The starting design is a nanobody modelled against a DUF4258 domain-containing protein, with all three of its CDR loops at the interface.

Target sequence: MRFTKHAEDKLKLLKEHGFNIPENFVEEVVRSPDFITYEKYGRKAAYRRLDDRLALRVIYEEVGNEIVVVTVMVVRRARYEKNSVR

Starting nanobody: QVQLQESGGGLVQPGGSLRLSCAASGFTFSVLEMGWFRQAPGKEREFVAASNWIIRRTNYADSVKGRFTISTDNAKNTVYLQMNSLNSGDTAVYYCAAGRLVGGTIRSASEVNYWGQGTQVTVSS

Structure prediction before any mutation:
């Protein structure tokens, strides 16, 4: 599993905004997410709940036998969970 | 398997201070919050304070706000509870707690995945 430059830059930005998200945490989210959505261009979003309001959203794609993390963001759970029940 | 070990309990006079520590071993990313609960004789175990490793947020029970401070040392996988201005109502066994946030937090005892053995804090006049 590898990270794009953009994904690495997003993790640095998230750290500056008070979110301590190491790369190996992102890898665990992709391997064992709370739930997945299907995105445009064959990409997937893996989600991991962070607290009662927030989740990590990880956009990735599968290129051959490799997983490529395209970007990461912190999102409100209410935006992504109101029509999905796990 | 996560194991939690508390230290720092003891006997203290009213108005005094204590600092509790809880070291985690076998830590996994399945644990996002660590914190403290306490149980006085004849009472239910109650929430005291919690800290979230990822979002760096803290929460306190109303009864301890302004007197207690939770902090963390991520390099040591350790959470601390600084307890100031102690009174007899703070006498209890203090338990370190850790949990995964899947639809909840460790602020409720039912959301806690791992407990320490407890450390006694006694405030006596």
């Amino acid at each position: 599993m590898r990270f794009t430059k953009h994904a690495e830059d997003k993790l640095k930005l998230l750290k500056e905004h008070g979110f301590n998200i190491p790369e190996n945490f992102v890898e665990e989210v992709v391997r064992s997410p709370d739930f997945i959505t299907y995105e445009k261009y064959g990409r997937k979003a893996a989600y991991r709940r962070l607290d009662d309001r927030l989740a990590l959203r990880v956009i990735y794609e599968e290129v051959g036998n490799e997983i490529v993390v395209v970007t990461v963001m912190v999102v409100r759970r209410a935006r992504y969970e109101k029509n999905s029940v796990r | 398997q996560v194991q939690l070990q508390e230290s720092g309990g003891g006997l203290v006079q009213p108005g005094g201070s204590l600092r509790l520590s809880c070291a985690a071993s076998g830590f996994t990313f399945s644990v996002l919050e660590m914190g403290w609960f306490r149980q006085a004789p004849g009472k239910e175990r109650e929430f005291v304070a919690a800290s979230n490793w990822i979002i760096r947020r803290t929460n306190y029970a109303d009864s301890v706000k302004g007197r207690f401070t939770i902090s963390t040392d991520n390099a040591k996988n350790t959470v601390y509870l600084q307890m100031n201005s102690l009174n007899s109502g703070d006498t209890a066994v203090y338990y370190c707690a850790a949990g995964r946030l899947v639809g909840g937090t460790i602020r409720s005892a039912s959301e806690v995945n791992y407990w320490g053995q407890g450390t006694q804090v006694t405030v006596s006049s």

Residues are numbered sequentially along each chain, not by an antibody scheme. In CDR1, Phe29 and Leu32 lie against the target's helical Phe25. CDR2 follows the target loop from Gly18 to Ile21 and reaches Leu50 and Asp51, while Arg100 of CDR3 pairs with the target's Asp34. All structures and shifts in binding described here are computed, and none has been checked by experiment. Each trial modifies the parent, meaning the best design up to that point.

The first trial makes I54V/V112Y. The binder's Ile54 touches the target's Ile21, Phe25 and Leu50 and shares a backbone hydrogen bond with Asn20; Val112 has no lasting contact. With both changes applied, binding is predicted to be enhanced, and this variant becomes the parent. Val54 keeps those contacts, Tyr112 stays off the target, and neighbouring Trp53 now meets Asn20 and Phe25. The shorter side chain may let CDR2 settle closer, though neither change is tested alone.

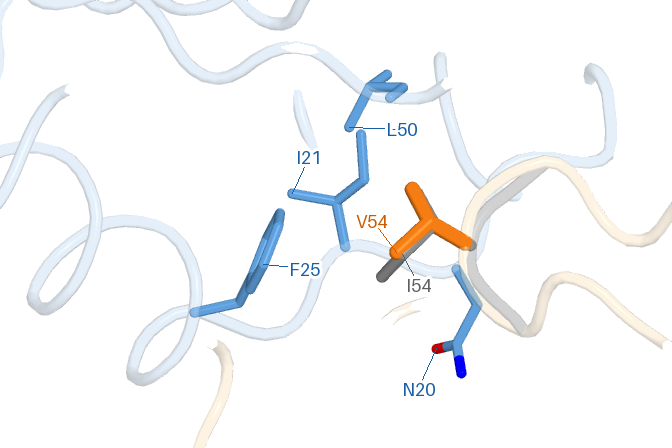
I54V beside the target's Asn20, Ile21, Phe25 and Leu50, with the old side chain gray, the new one orange and target residues blue. These views use one predicted model apiece and draw its polar contacts as dashes; some don't hold up in repeat predictions, and the text doesn't count them.

Next comes L32F/G104H. Leu32 rests on the target's Phe25, Arg48 and Leu50, and Gly104 grazes Asp52. According to the structural model, the pair greatly decreases binding. Neither new residue holds a contact, and the binder's Phe29 loses Phe25, Glu28 and its hydrogen bond to Arg48. A ring at position 32 may displace CDR1.

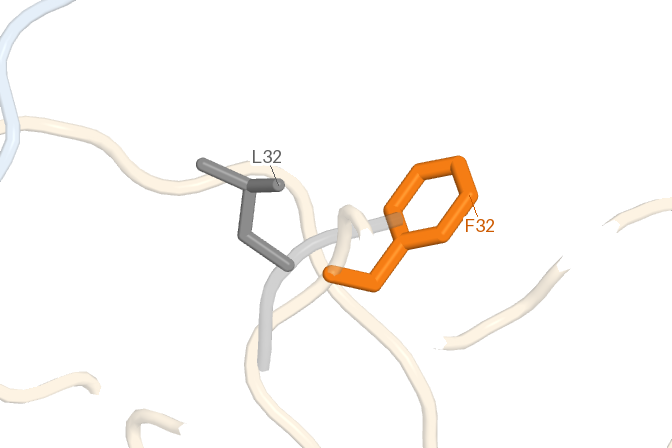
L32F, with the old binder overlaid on the new pose and no target residue near enough to draw.

S30H/L32Y alters the same leucine along with Ser30, whose backbone hydrogen-bonds to the target's Arg48. Honestly, this mutant looks like a long step backward in the prediction. No reliable pose emerges, so there are no new contacts to inspect, but crowding at position 32 is again plausible.

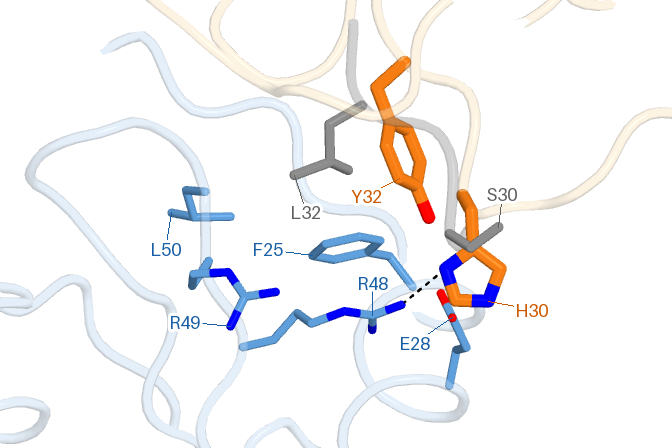
S30H/L32Y near the target's Phe25, Glu28, Arg48, Arg49 and Leu50.

In F29V/R100D, the outgoing phenylalanine covers the target's Asn24, Phe25 and Glu28, and the outgoing arginine forms the salt bridge with Asp34. With these changes, predicted binding is sharply reduced, and the binder cannot be placed with confidence. Aspartate would probably repel Asp34, while valine leaves the helix without its covering ring.

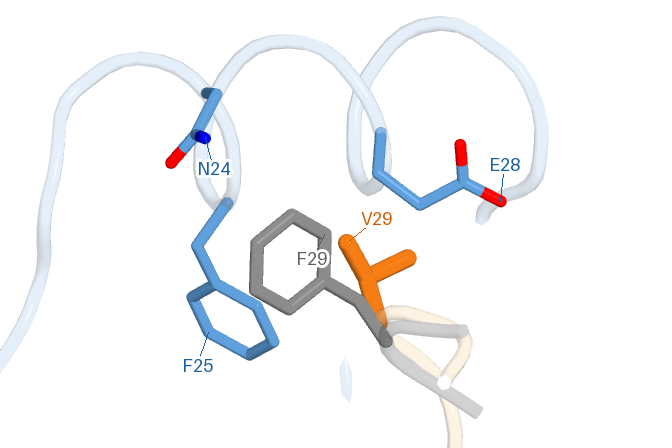
F29V superimposed on the parent's pose, beside the target's Asn24, Phe25 and Glu28.

W53L/I55R turns to CDR2, where Trp53 contacts the target's Asn20 and Phe25, and Ile55 contacts Phe19, Leu50 and Asp51. The model indicates a large decrease in binding and offers no dependable pose. Although arginine might pair with Asp51, it would bring charge into a largely hydrophobic site, and leucine offers less surface than tryptophan.

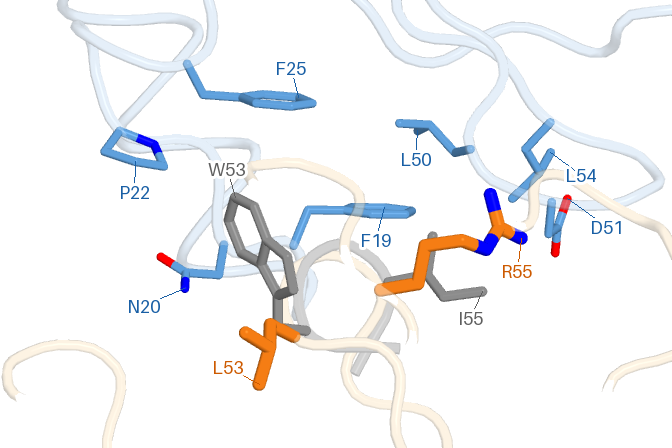
W53L/I55R in the parent's pose, with target residues including Phe19, Asn20, Phe25 and Leu50.

F29V/V54G shrinks both the ring on the target's helix and the valine against Ile21, Phe25 and Leu50. The modelled mutant looks much weaker, with no convincing placement. Glycine could still make the backbone bond to Asn20, but it supplies no side chain and may loosen the loop.

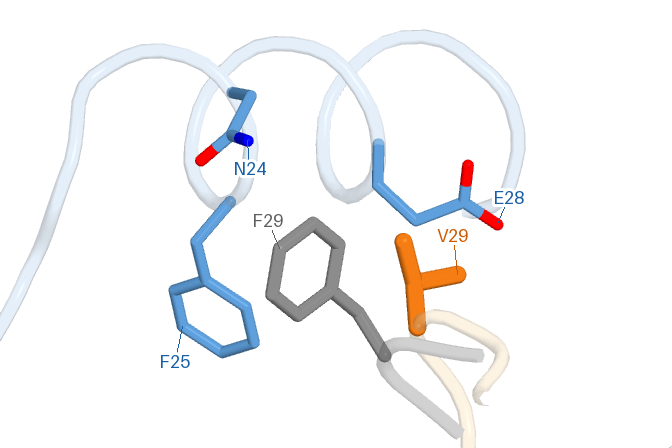
F29V overlaid on the parent's pose at the target's Asn24, Phe25 and Glu28.

F29M/I55Y/L101V replaces that same ring, the isoleucine beside the target's Phe19, and a leucine that only brushes Leu50. With all three applied, binding is expected to fall steeply. The pose is uncertain and the blame cannot be divided, though flexible methionine may be a poor substitute for a flat ring.

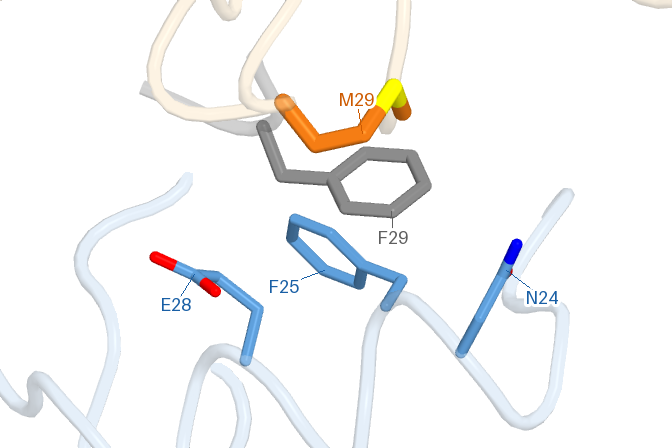
F29M set into the parent's pose near the target's Asn24, Phe25 and Glu28.

L32V/I55L/R57G alters both the leucine and the isoleucine that flank the target's Leu50, and removes Arg57, the salt-bridge partner of Asp51. According to the model, binding decreases greatly. Leu55 retains the old contacts and adds the target's Leu54, but Val32 reaches only Leu50, Gly57 makes no steady contact, and Phe29 loses its bond to Arg48. The cost probably lies in these combined losses.

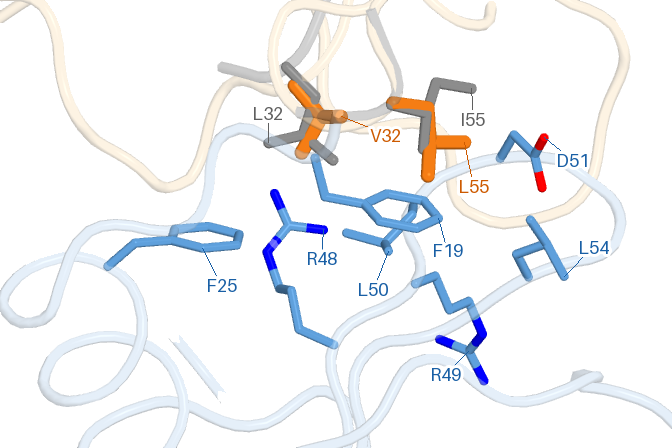
L32V/I55L among target residues including Phe19, Phe25, Arg48, Leu50 and Leu54.

W53Y/I55F/T105R revisits Trp53, on the target's Asn20 and Phe25, and Ile55, on Phe19, Leu50 and Asp51; Thr105 has no stable contact. This mutant looks like an improvement in the prediction and becomes the parent. Tyr53 lies against Pro22 and makes a backbone hydrogen bond with Asn20, Phe55 meets the target's Phe19 and Leu54, and Arg105 remains free. The binder's Val102 gains a backbone bond with Leu50. Better fitting rings may outweigh the losses, which include the Arg57 salt bridge and the bond from Asn52 to Leu50.

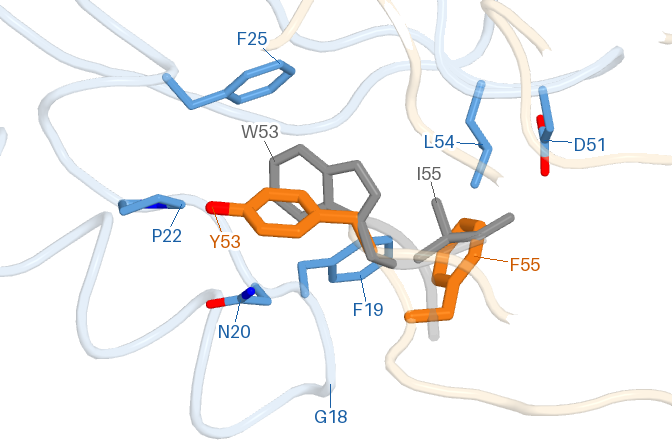
W53Y/I55F with target residues including Phe19, Asn20, Pro22 and Leu54.

V31F/V102P/G103T changes Val31, at the edge of the target's Arg48, Val102, with its new backbone bond, and Gly103, which has no regular partner. With these applied, computed binding is strongly reduced. Pro102 touches Leu50 and Asp51 but, lacking an amide hydrogen, cannot donate a backbone bond. Thr103 skims Asp52, Phe31 finds no hold, and Phe29 loses Asn24, Phe25 and Arg48. Either loop could be responsible.

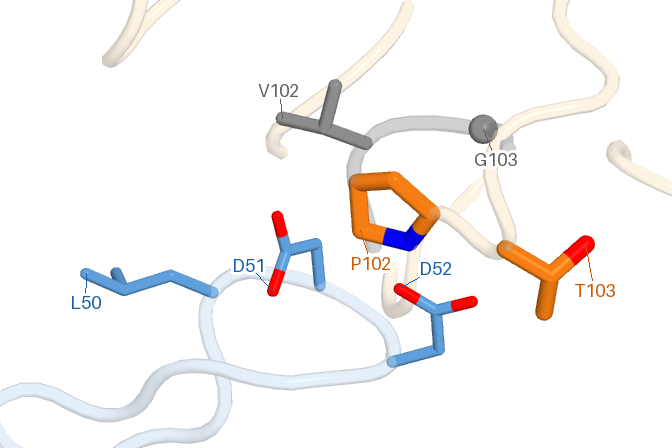
V102P/G103T beside the target's Leu50, Asp51 and Asp52.

F29V/V31F pairs two changes already seen separately. In the parent, Phe29 covers the target's Pro22, Asn24, Phe25 and Glu28, while Val31 hardly reaches Arg48. According to the structural model, the pair increases binding, and it is carried forward. Phe31 takes over Asn24, Phe25, Glu28 and the backbone bond to Arg48, while Val29 and Leu32 withdraw. The binder's Val54 also gains Ile21, and Phe55 gains Leu50. The helix seems to accommodate one ring, from either position, which may be why each change fared differently without the other.

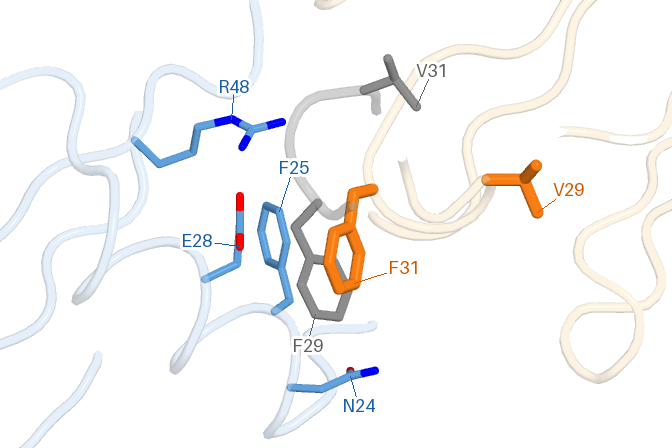
F29V/V31F at the target's Asn24, Phe25, Glu28 and Arg48, with the old binder overlaid on the new pose.

In R56S/G103W, the original arginine lies along the target's Lys15, Gly18 and Asn20, hydrogen-bonding to Asn20 and the Lys15 backbone; Gly103 grazes Asp52. The predicted result looks like a major setback. Ser56 keeps only the Asn20 bond, apparently being too short for the rest. Trp103 meets Asp51 and Asp52, but the binder's Val102 loses its contacts with Arg49 and Arg77.

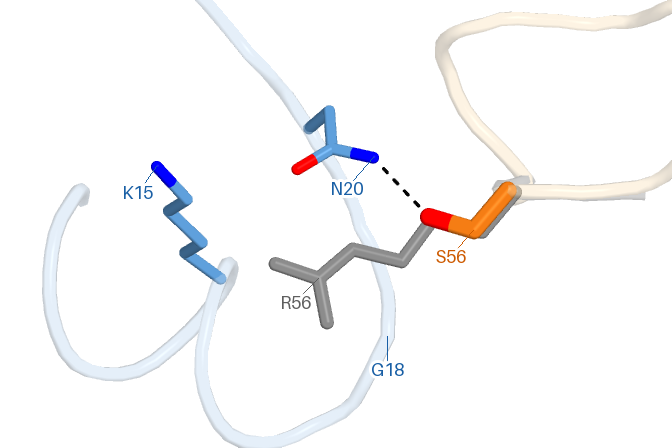
R56S near the target's Lys15, Gly18 and Asn20.

R100Q/G104S neutralises the arginine that pairs with the target's Asp34 and lies against the like-charged Arg48, and replaces a glycine just touching Asp52. With this pair, predicted binding is much reduced. Ser104 remains marginal, Gln100 loses contact, and the bonds from Phe31 to Arg48 and Val102 to Arg77 disappear. The salt bridge is probably worth more than any repulsion from Arg48.

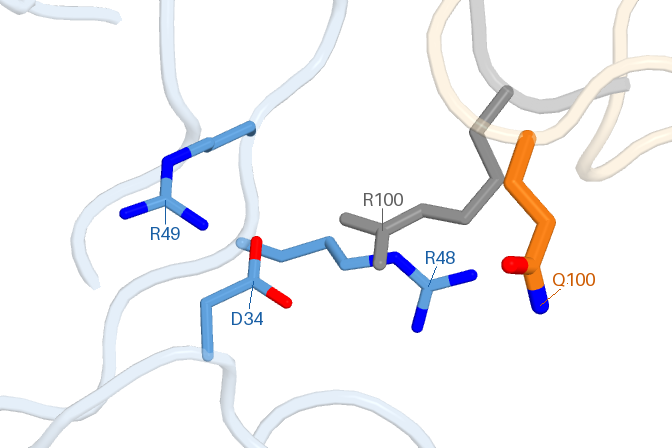
R100Q with the target's Asp34, Arg48 and Arg49.

L32Q/F55K introduces polar groups at Leu32, now only brushing the target's Arg48, and Phe55, seated among Phe19, Leu50, Asp51 and Leu54. The model shows a large decrease in binding. The nanobody adopts a different pose in which neither new residue holds the target. As with arginine earlier, charge at position 55 appears ill suited to this hydrophobic patch.

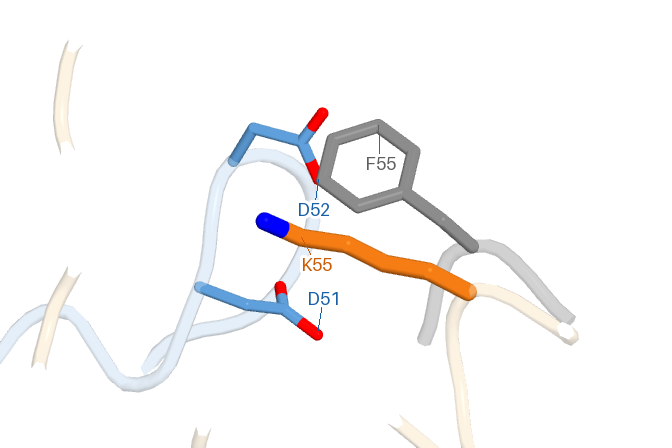
F55K near the target's Asp51 and Asp52, with the old binder overlaid on the new pose.

Y53L/G103H exchanges the ring on the target's Asn20 and Pro22, together with the glycine beside Asp52. In the prediction this mutant looks far poorer and has no trustworthy pose. Leucine may not reproduce a ring's flat contact with proline, although histidine could also disturb CDR3.

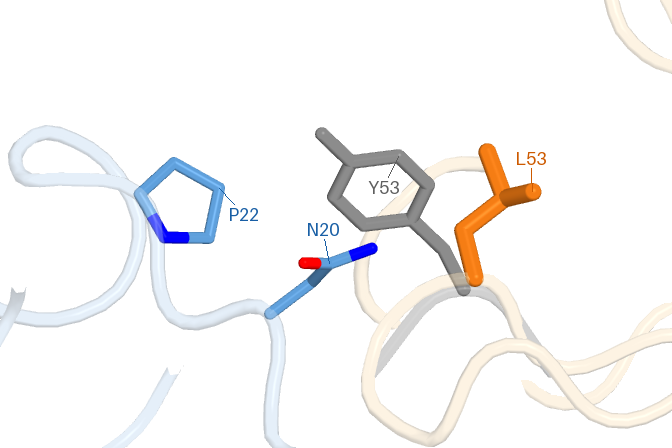
Y53L placed in the parent's pose beside the target's Asn20 and Pro22.

V54A/F55A trims the valine on the target's Ile21 and the ring beside Phe19 and Leu50. With both applied, binding is expected to weaken greatly, and no pose is well supported. Methyl groups presumably leave much of this hydrophobic surface uncovered.

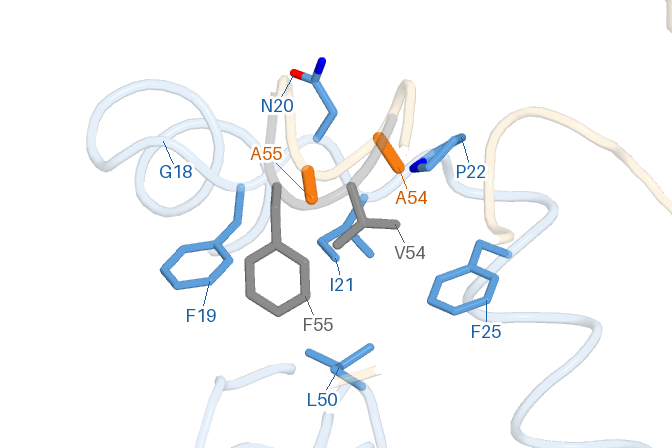
V54A/F55A superimposed on the parent's pose, with target residues including Phe19, Ile21 and Leu50.

F31L/Y53F/V54A changes the residues covering the target's Phe25, Pro22 and Ile21, respectively. According to the model, binding drops heavily, leaving the placement unresolved. Reduced packing at positions 31 and 54 is a likely cause, so the result says little about the tyrosine hydroxyl.

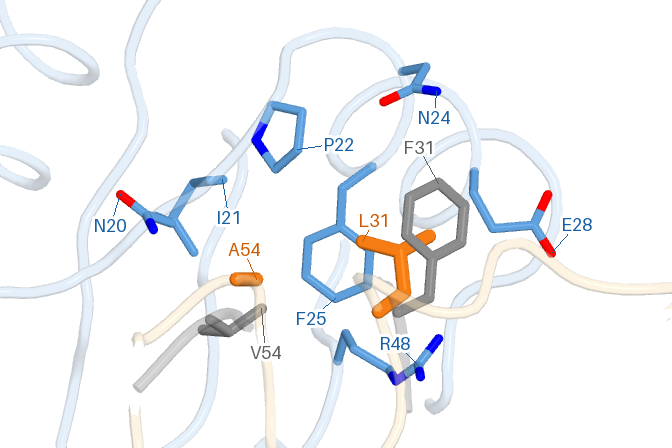
F31L/V54A in the parent's pose, near target residues including Ile21, Asn24, Phe25 and Glu28.

F31W/F55M/V102I alters the ring on the target's helix, the ring beside Phe19, and the valine that contacts Arg49 and Arg77. The mutant looks like a wash in the prediction, so the parent stays. Trp31 keeps the old contacts and adds a hydrogen bond to Asn24, Met55 retains Phe19 and Leu50, and Ile102 behaves like valine. The binder's Arg57 regains Asp51, while Val54 loses Ile21. These hydrophobic replacements appear tolerated, with gains and losses perhaps cancelling.

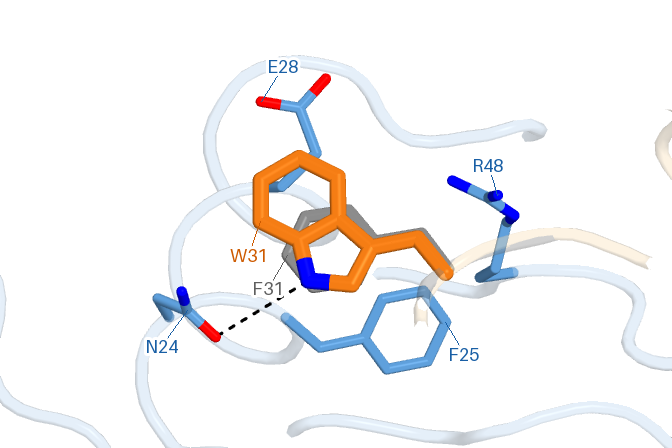
F31W against the target's Asn24, Phe25, Glu28 and Arg48.

L32Y/V54A enlarges the leucine at the fringe of the target's Arg48 and shortens the valine on Ile21. With these changes, predicted binding is severely reduced and no credible pose is found. Both echo earlier losses, so crowding at position 32, thinner packing at position 54, or both may contribute.

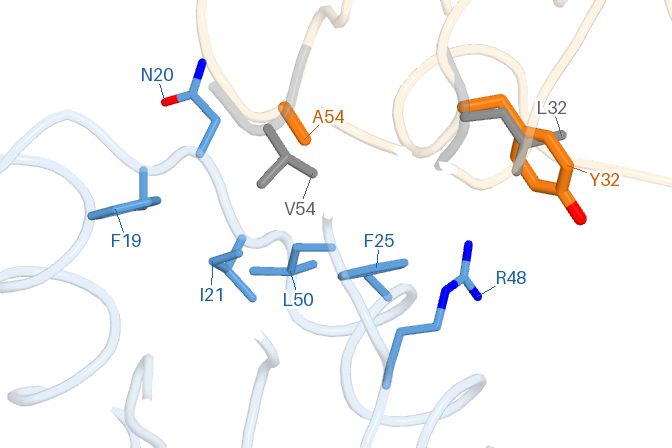
L32Y/V54A overlaid on the parent's pose, with target residues including Ile21, Phe25, Arg48 and Leu50.

The best design overall carries I54V/V112Y, W53Y/I55F/T105R and F29V/V31F. It has a confidently modelled interface and is predicted to bind far better than the starting nanobody.

Final nanobody: QVQLQESGGGLVQPGGSLRLSCAASGFTVSFLEMGWFRQAPGKEREFVAASNYVFRRTNYADSVKGRFTISTDNAKNTVYLQMNSLNSGDTAVYYCAAGRLVGGRIRSASEYNYWGQGTQVTVSS

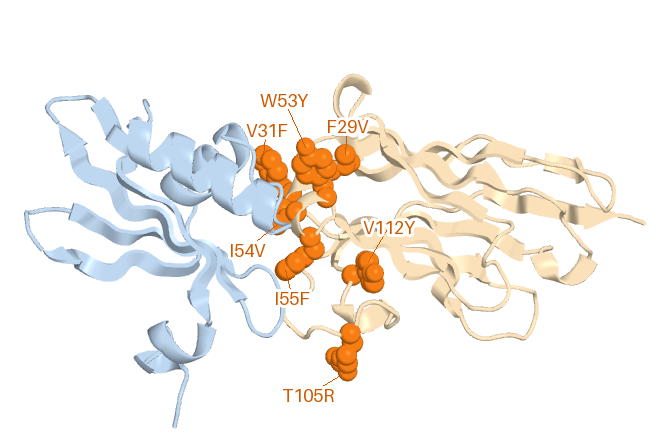
The whole final complex, with the target pale blue, the binder pale orange and side chains differing from the start shown as orange spheres.

For this target, the predictions favor a single aromatic side chain from CDR1 over the helix bearing Asn24, Phe25 and Glu28, preferably phenylalanine or tryptophan at binder position 31 with valine at 29. In CDR2 they favor tyrosine at 53 against the target's Pro22, valine at 54 with its backbone bonded to Asn20, and phenylalanine or methionine at 55 against Phe19 and Leu50. Arginine at 56 supplies the reach to the target's Lys15. In CDR3, they favor arginine at 100 opposite the target's Asp34 and valine or isoleucine at 102 beside Arg49 and Arg77.

The predictions disfavor stripping the ring from CDR1, leucine at 53, glycine or alanine at 54, charge at 55, loss of the positive charge at 100 and proline at 102. Replacing Leu32, Gly103 or Gly104 also always accompanies a large predicted loss, although these residues scarcely touch the target in the final model. Because every trial combines changes, these preferences are inferences from recurring patterns and do not isolate the effect of any one residue.